# Tuning a minibinder against a VapC toxin

The surface covered by this binder was mostly helical: two stretches of helix and their neighboring loops, where small hydrophobic side chains lay among arginines and a few acidic residues. It belongs to a VapC family toxin from a type II toxin-antitoxin system of the Terrabacteria group. A 64-residue minibinder met it with two helices and the loop between them.

Target sequence: MIVDTSAVMSILLEEPGYQDLAREIAAEQSYISAATVVELSAVAMRRLPPYGHRDCTRVLQALNVKVLPFTDEQANLAARAYQEYVKGSGHPAALNLGDVYSYAAAMDMDQRLAFVGEDFTHTDVRY

Starting binder: MSRREILDRTFDLLERILERDGDDNSPRARAAREVFLEILDAIAASDTTDEAERLLRAARRADA

The predicted pose of the binder on its target:
């Protein structure tokens, strides 16, 4: 699976269903975009000081999530997704900038996306 | 122990096992990750930490 920031944050915050999400991510080889790692660290530092970054790293290691390089192909996919799905575009997905990194990795790798919330459900990503 | 302390010690154990093996996909690494998932289930299933603490102690003894 490709892992979005929202999935890792759900586990760290122990949101309802986090244990099933953790098992789903661990059930196969999962990946996170290098761009998503930066977003995740920023969010976790804000939500879970002072150890937010370490906690993210520890969860990714515990679930055997590997970091994918953010490639030119993924940048093109992310830019197109931003035009179509961004908040304010009128599209119900209402993605923010960080969301398109995870979307692009999922589309480029042809893998399903692990996330929390409804925004991605309005895109063509598999989950 | 608090839920946070149990998680921190579980992470510490997993990190030691993975560092020692050098192979993230070894049978020992996979077994250690399953223990981590079992501890998450135990924390989620109860307002107390008693079962999670027992699982952590058993895993630490088995690794010794």
């Amino acid at each position: 699976m490709i892992v979005d920031t929202s999935a890792v944050m759900s586990i760290l915050l122990e949101e309802p269903g986090y244990q099933d999400l953790a098992r789903e991510i661990a059930a196969e080889q999962s990946y996170i975009s290098a761009a998503t790692v930066v977003e995740l660290s920023a969010v976790a530092m804000r939500r879970l000081p002072p150890y937010g970054h370490r906690d993210c790293t520890r969860v990714l290691q515990a679930l055997n999530v590997k970091v994918l390089p953010f490639t030119d192909e993924q940048a093109n996919l992310a830019a197109r997704a931003y035009q179509e799905y961004v908040k304010g575009s009128g599209h119900p997905a209402a993605l923010n900038l960080g969301d398109v990194y995870s979307y692009a990795a999922a589309m480029d790798m042809d893998q399903r996306l692990a996330f929390v919330g409804e925004d991605f459900t309005h895109t063509d990503v598999r989950y | 122990m608090s839920r946070r302390e149990i998680l921190d010690r579980t992470f510490d154990l997993l990190e030691r096992i993975l560092e020692r093996d050098g192979d993230d996909n070894s049978p020992r690494a996979r077994a250690a990750r399953e223990v981590f998932l079992e501890i998450l289930d135990a924390i989620a299933a109860s307002d107390t930490t008693d079962e999670a603490e027992r699982l952590l102690r058993a895993a630490r003894r088995a690794d010794a």

All the structures and binding outcomes here were computed, not measured. At each step, a script made substitutions in the parent sequence, meaning the best design so far, and the variant was compared with that parent.

## Step 1: F11Y/L18R

Both positions lay in the binder's first helix. Phe11 rested against the target's Arg58, Val59 and Ala62, and Leu18 against its Gln61. The variant ranked higher and became the parent sequence.

Tyr11 kept the same neighbors, while Arg18 only grazed Gln61. The binder's Arg33 and Phe36 gained contact with the target's Leu63, although hydrogen bonds from Asn25 to the target's Asn64 and from Arg33 to the Gln61 backbone disappeared. This step alone could not apportion the credit.

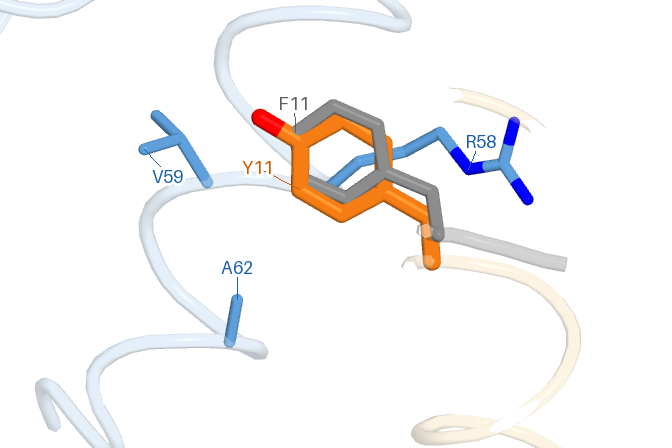
F11Y beside the target's Arg58, Val59 and Ala62, with the old side chain in gray, the new one in orange and target residues in blue. The close-ups each come from a single predicted structure, whose polar contacts are dashed; a bond that most other predictions lack is treated as absent in the text.

## Step 2: R33W

Arg33, in the binder's second helix, hydrogen-bonded to the backbone of the target's Ala62 and lay against Ala62, Leu63 and Asn64. Tryptophan here was predicted to destabilize the complex severely.

No reliable binding pose emerged. A rigid indole probably could not reproduce the way arginine's flexible chain follows the surface and delivers a hydrogen bond at its tip.

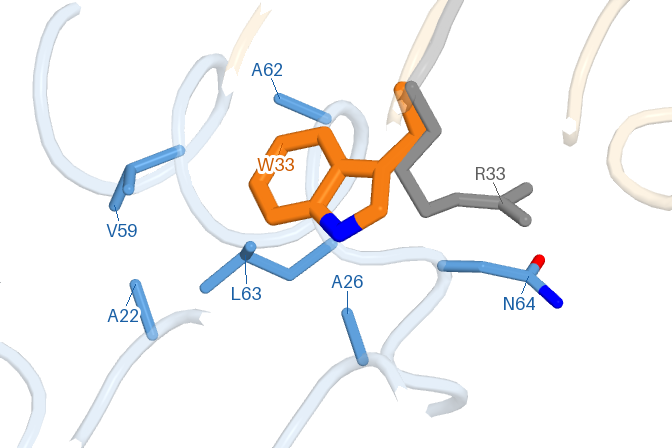
R33W laid onto the parent's pose, near target residues including Ala62, Leu63 and Asn64.

## Step 3: L14S

The binder's Leu14, in the first helix, sat against the target's Ala62. With serine in its place, the design ranked far lower.

The variant could not be placed on the target with confidence. Serine is short and polar, so it likely left the alanine's methyl group poorly covered and may have weakened the helix too.

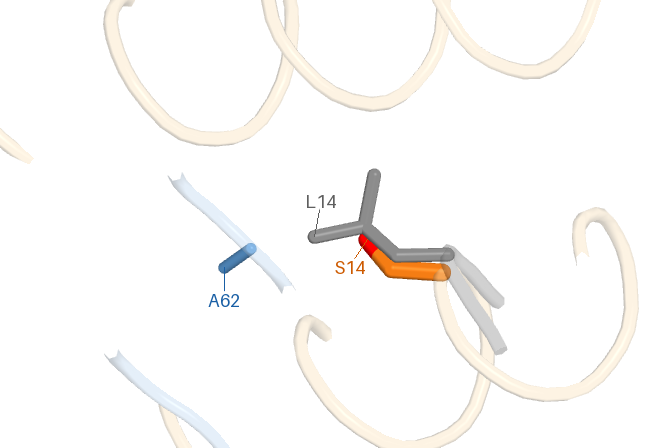
L14S and the target's Ala62.

## Step 4: L7N

Leu7 of the binder's first helix made only glancing contact with the target's Glu14. The change to asparagine was expected to hurt badly.

The binder's position became uncertain, which so faint a contact does not explain. Leucine may have supported the binder's own fold, a job poorly suited to polar, helix-disfavoring asparagine.

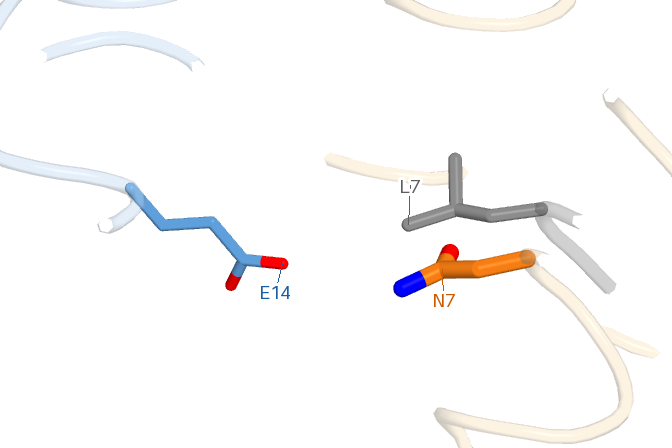
L7N superimposed on the parent's pose, with the target's Glu14.

## Step 5: I43F

Ile43, in the binder's second helix, just brushed the target's Glu14 and Tyr18. Phenylalanine was predicted to boost binding substantially, and this variant took over as the parent sequence.

Phe43 touched the same residues just as lightly, so its own contacts do not account for the gain. Elsewhere, the binder's Asn25 regained its hydrogen bond to the target's Asn64, and Ala44 settled against the target's Gln19. The larger ring may have adjusted how the binder's helices sat together.

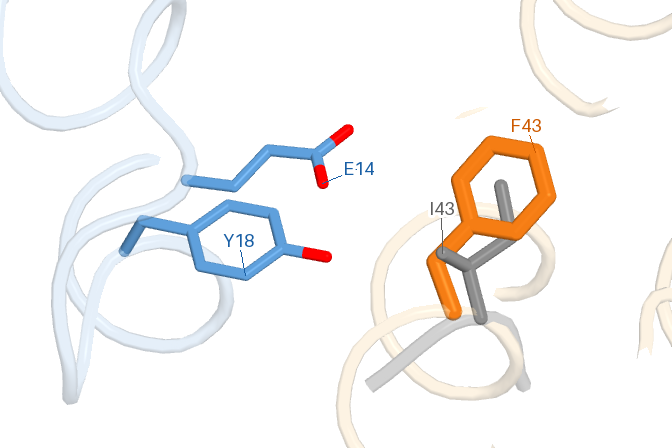
I43F next to the target's Glu14 and Tyr18.

## Step 6: R3W

Near the start of the binder's first helix, Arg3 formed a salt bridge with the target's Glu14. Tryptophan was predicted to diminish binding sharply.

No dependable arrangement of the complex was found. An uncharged ring cannot form a salt bridge, suggesting that this charge pair helped to anchor the end of the helix.

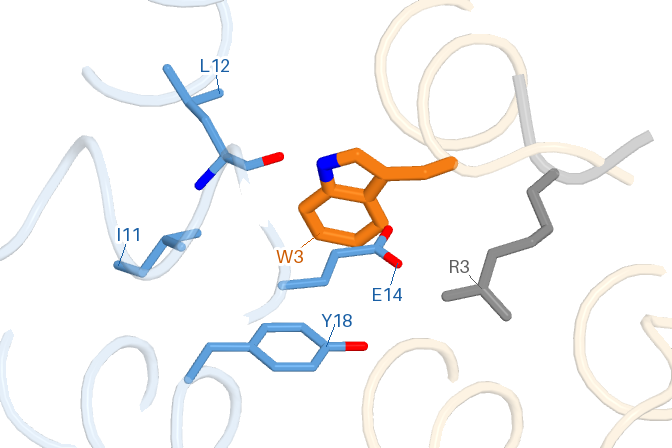
R3W overlaid on the parent's pose, with the target's Ile11, Leu12, Glu14 and Tyr18.

## Step 7: E15Q/L37F

The binder's Glu15, in the first helix, paired with the target's Arg58. Leu37, in the second, nestled against the target's Ala22, Arg23 and Ala26. Together, the substitutions ranked far below the parent sequence.

Gln15 lost the salt bridge and only skimmed the target's Gln61. Phe37 kept leucine's neighbors and reached Leu63 as well, but the binder's Arg33 no longer lay against Leu63 or Asn64, and Glu34 lost its salt bridge to Arg23. The missing charge, crowding by the ring, or both could have been responsible.

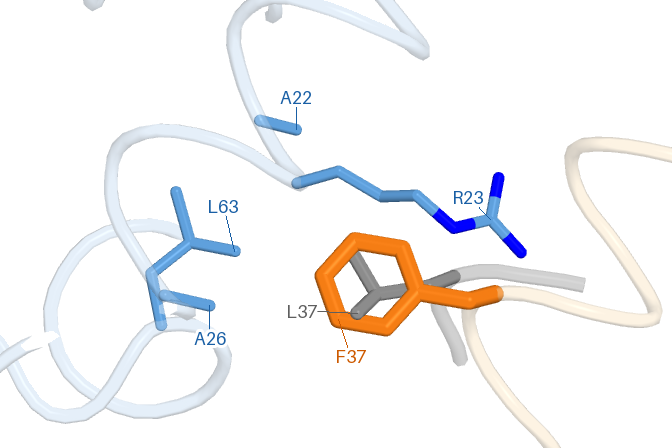
L37F among the target's Ala22, Arg23, Ala26 and Leu63.

## Step 8: L14Y/E38A

The binder's Leu14 covered the target's Ala62, while Glu38, in the second helix, had only marginal contact with the target's Arg23. This pair was expected to hurt.

Tyr14 lay against Gln61 and Ala62 and hydrogen-bonded to the Gln61 backbone, and Ala38 remained peripheral. However, the binder's Arg18 lost contact with Gln61, and Asn25 lost its bond to Asn64. Tyrosine may have displaced its neighbors, though removing an acid near Arg23 could also have mattered.

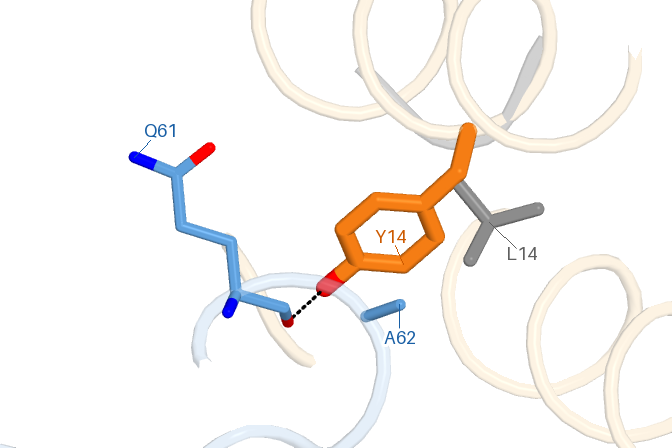
L14Y alongside the target's Gln61 and Ala62.

## Step 9: E34R/L37E

In the binder's second helix, Glu34 made a salt bridge with the target's Arg23, and Leu37 contacted Ala22, Arg23 and Ala26. The double substitution was predicted to destabilize the complex greatly.

It yielded no trustworthy pose. Arg34 would bring a positive charge toward Arg23, and Glu37 would put a carboxylate over the two alanines. Either might have been enough.

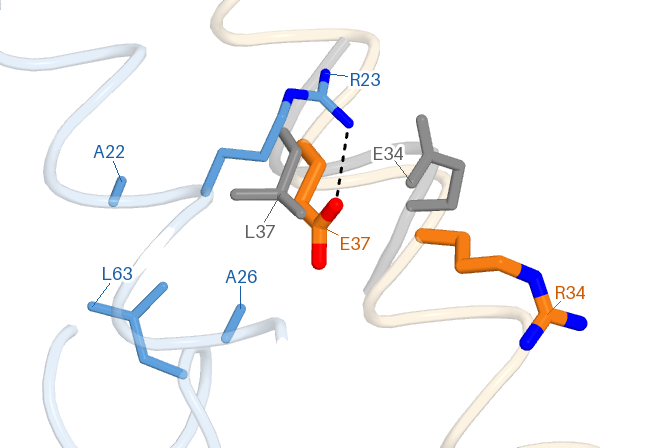
E34R/L37E with the target's Ala22, Arg23, Ala26 and Leu63.

## Step 10: D24P

Asp24, in the loop between the binder's helices, formed a salt bridge with the target's Lys66. Proline was predicted to stabilize the complex, and it was carried forward.

Pro24 rested against the target's Asn64, while the Lys66 bridge and the contact between the binder's Arg18 and the target's Gln61 were lost. Proline restricts the backbone, and a firmer loop touching Asn64 may have been worth more than the charge pair.

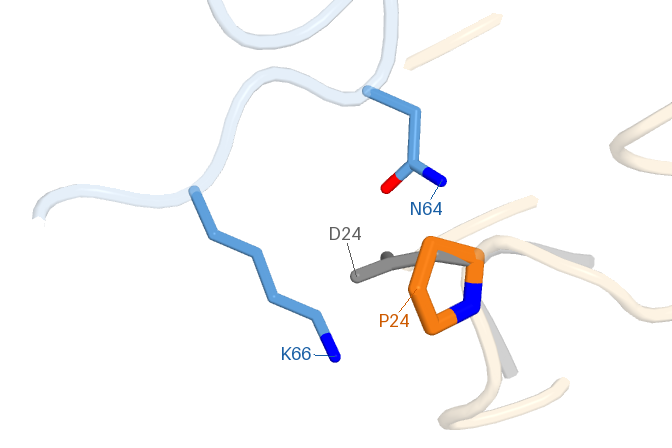
D24P near the target's Asn64 and Lys66.

## Step 11: Y11F

The binder's Tyr11 lay against the target's Arg58, Val59 and Ala62. Restoring the original phenylalanine ranked lower, so tyrosine stayed.

Phe11 touched the same residues, leaving the difference unexplained by contacts. Still, this reversal isolated a predicted benefit from the hydroxyl group, which perhaps suited the partly polar surroundings of Arg58.

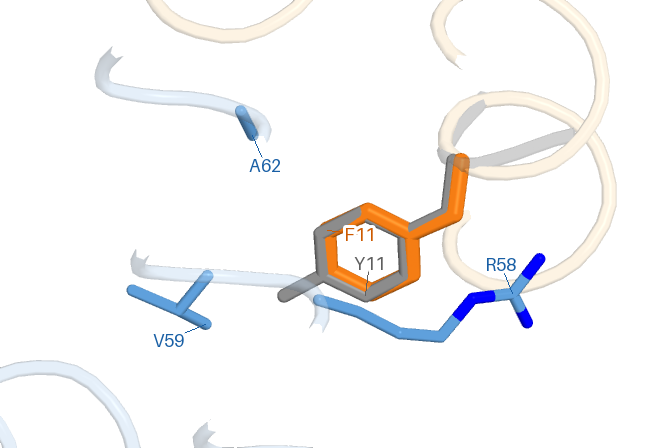
Y11F against the target's Arg58, Val59 and Ala62.

## Step 12: R3Y

This substitution returned to the binder's Arg3 and its salt bridge with the target's Glu14. The variant fell far below the parent sequence in rank.

Tyr3 still touched Glu14 but offered no charge, and the binder's Ala44 lost contact with the target's Tyr18. As with tryptophan, an aromatic ring apparently could not replace the ionic interaction.

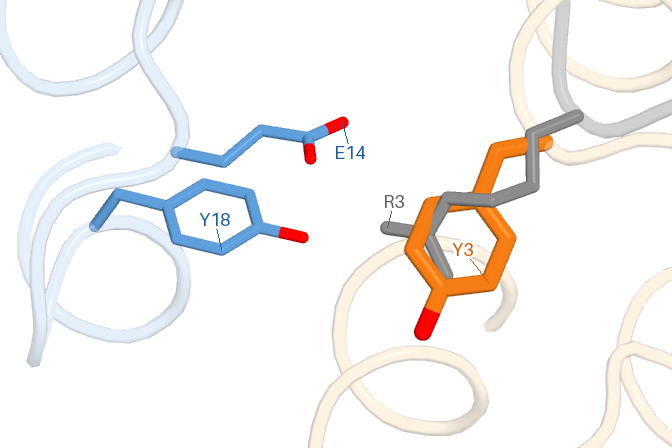
R3Y beside the target's Glu14 and Tyr18.

## Step 13: R4D

Arg4, in the binder's first helix, bridged to the target's Asp55 while sitting close to the like-charged Arg54. Switching it to aspartate was predicted to diminish binding.

Asp4 made no lasting contact with the target. The binder's Asp8 also lost its salt bridge to Arg54, along with its unfavorable proximity to Asp55. Aspartate was probably too short to exploit Arg54, so the Asp55 bridge went unreplaced.

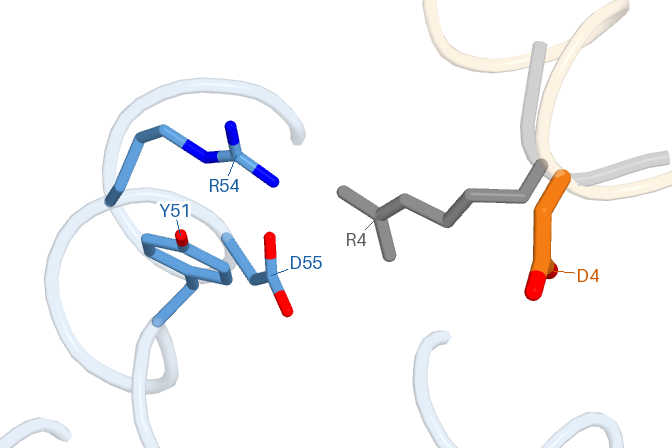
R4D with the target's Tyr51, Arg54 and Asp55.

## Step 14: R3Q/L40Q

The binder's Arg3 paired with the target's Glu14. Leu40, in the second helix, leaned on the target's Tyr18 and shared a hydrogen bond with it through the backbone. Glutamine at both positions was expected to hurt considerably.

The modelled binder had no well-defined place on the target. Losing the charge at position 3 fitted the earlier results, so the cost of a polar side chain at position 40 could not be separated out.

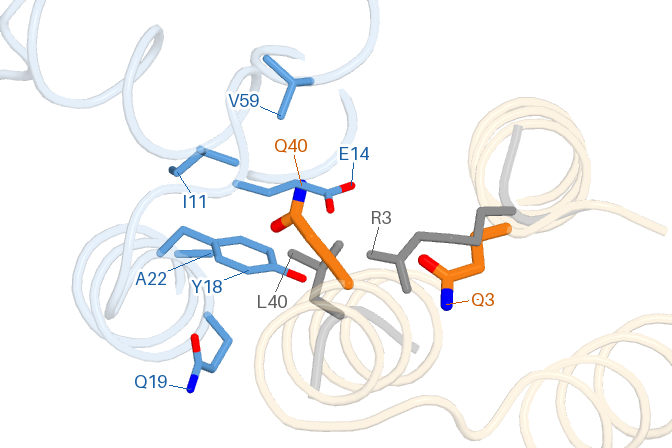
R3Q/L40Q laid onto the parent's pose, with target residues including Glu14, Tyr18 and Gln19.

## Step 15: D8E/D41E

Asp8, in the binder's first helix, bridged to the target's Arg54 and Arg58 but also lay near its Asp55. Asp41, in the second helix, paired with the target's Arg23. Lengthening both acids was expected to help, and the variant became the parent sequence.

Glu8 kept the Arg54 bridge, gave up Arg58 and no longer sat close to Asp55. Glu41 held on to Arg23 and added contact with the target's Gln19. Less repulsion, longer reach and glutamate's greater preference for helices may all have contributed, but neither substitution was tested alone.

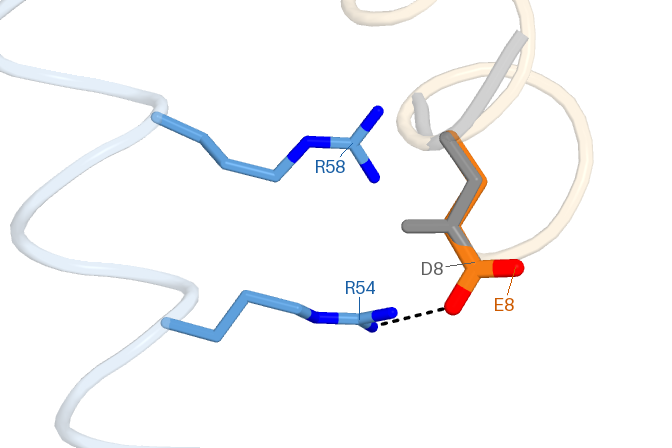
D8E with the target's Arg54 and Arg58.

## Step 16: F36H

Phe36, in the binder's second helix, covered the target's Ala62 and Leu63. A large loss of binding was predicted for histidine.

The complex no longer had a convincing pose. Histidine's ring is smaller and more polar, and this hydrophobic patch likely offered its nitrogens little to bond with.

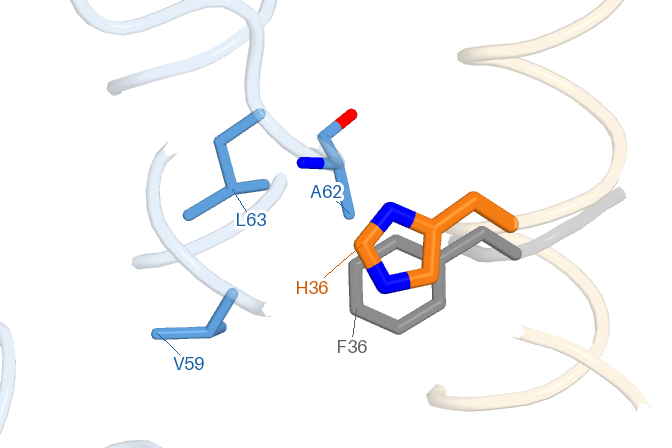
F36H superimposed on the parent's pose, near the target's Val59, Ala62 and Leu63.

## Step 17: R18S/E34W

The binder's Arg18 lightly touched the target's Gln61 and Asn64, and Glu34 formed a salt bridge with the target's Arg23. This combination ranked much lower.

Ser18 had no persistent target contact, and Trp34 lay against Arg23 without balancing its charge. The lost bridge is a plausible cause, although serine may also have weakened the first helix.

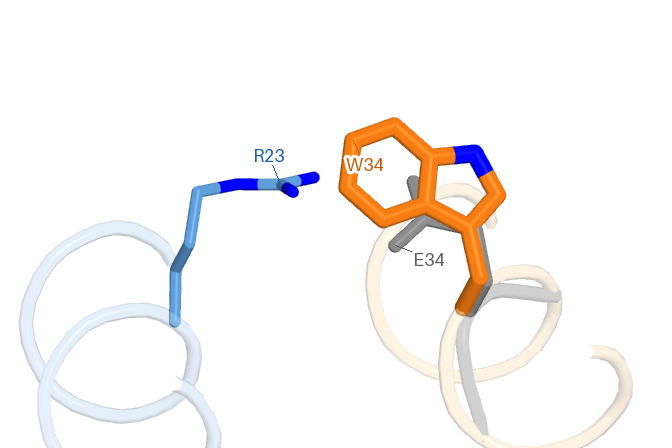
E34W next to the target's Arg23.

## Step 18: L37W

The binder's Leu37 fitted against the target's Ala22, Arg23 and Ala26. Tryptophan was predicted to destabilize the complex markedly.

Where the variant would sit was left unresolved. The indole was probably too bulky for this site. Alongside the earlier paired substitutions to phenylalanine and glutamate, this suggested a preference for a medium-sized, nonpolar side chain.

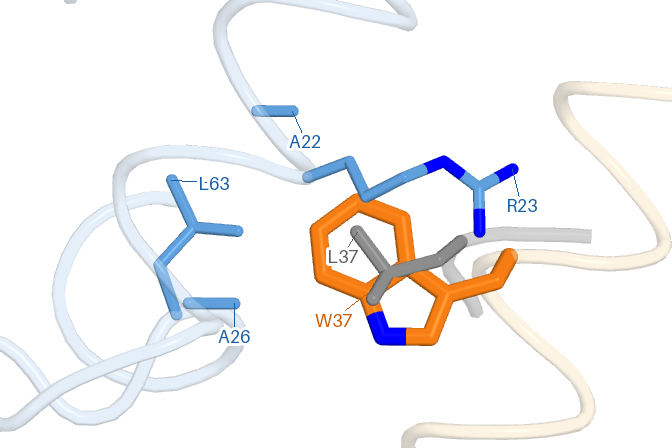
L37W among the target's Ala22, Arg23, Ala26 and Leu63.

## Step 19: R3F/E15D

The binder's Arg3 and Glu15 formed salt bridges with the target's Glu14 and Arg58, respectively. The two substitutions were expected to hurt a great deal.

No credible pose remained. Phenylalanine removed the charge at position 3, which could be sufficient explanation. Whether the shorter Asp15 could still have reached Arg58 stayed open.

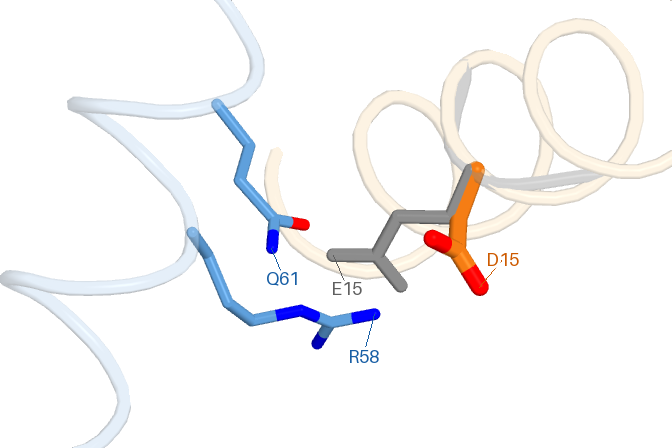
E15D overlaid on the parent's pose, with the target's Arg58 and Gln61.

## The resulting design

The best design came from step 15 and carried D8E/F11Y/L18R/D24P/D41E/I43F. It ranked far higher than the starting binder, and its interface was predicted with confidence.

Final binder: MSRREILERTYDLLERIRERDGDPNSPRARAAREVFLEILEAFAASDTTDEAERLLRAARRADA

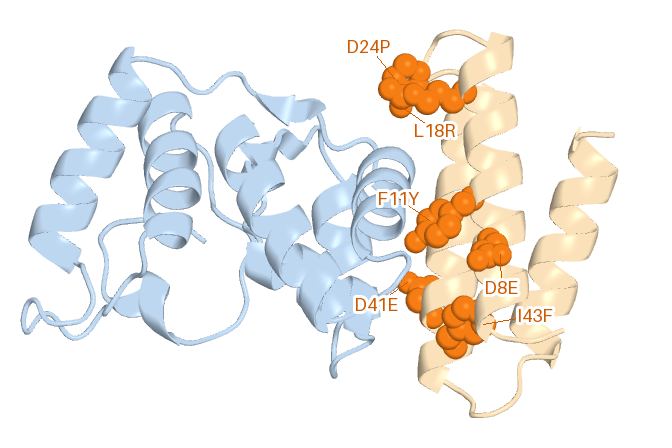
The whole final complex, with the target in pale blue, the binder in pale orange and side chains that differ from the start as orange spheres.

## What this target wants from a binder

The predictions favored close hydrophobic cover over the target's Val59, Ala62 and Leu63, supplied by the binder's Tyr11, Leu14 and Phe36, with Arg33 bonding to the Ala62 backbone. Leu37 suited the target's Ala22 and Ala26, while Leu40 and Ala44 met its Tyr18. Leu7 and Phe43 mattered despite scant target contact, possibly by shaping the binder itself.

Around this center, they favored complementary charges: binder Arg3 for the target's Glu14, Arg4 for Asp55, and acids at positions 8, 12, 15, 34 and 41 facing Arg54, Arg58 and Arg23. The evidence was strongest for Arg3, as those acids were changed only in pairs or, for Asp12, not at all. In the binder's loop, proline beside the target's Asn64 was preferred to a salt bridge with Lys66.

The predictions argued against removing the charge at binder position 3, reversing it at 4, placing polar residues like those tried at 7, 14 or 36, and putting tryptophan at 33 or 37.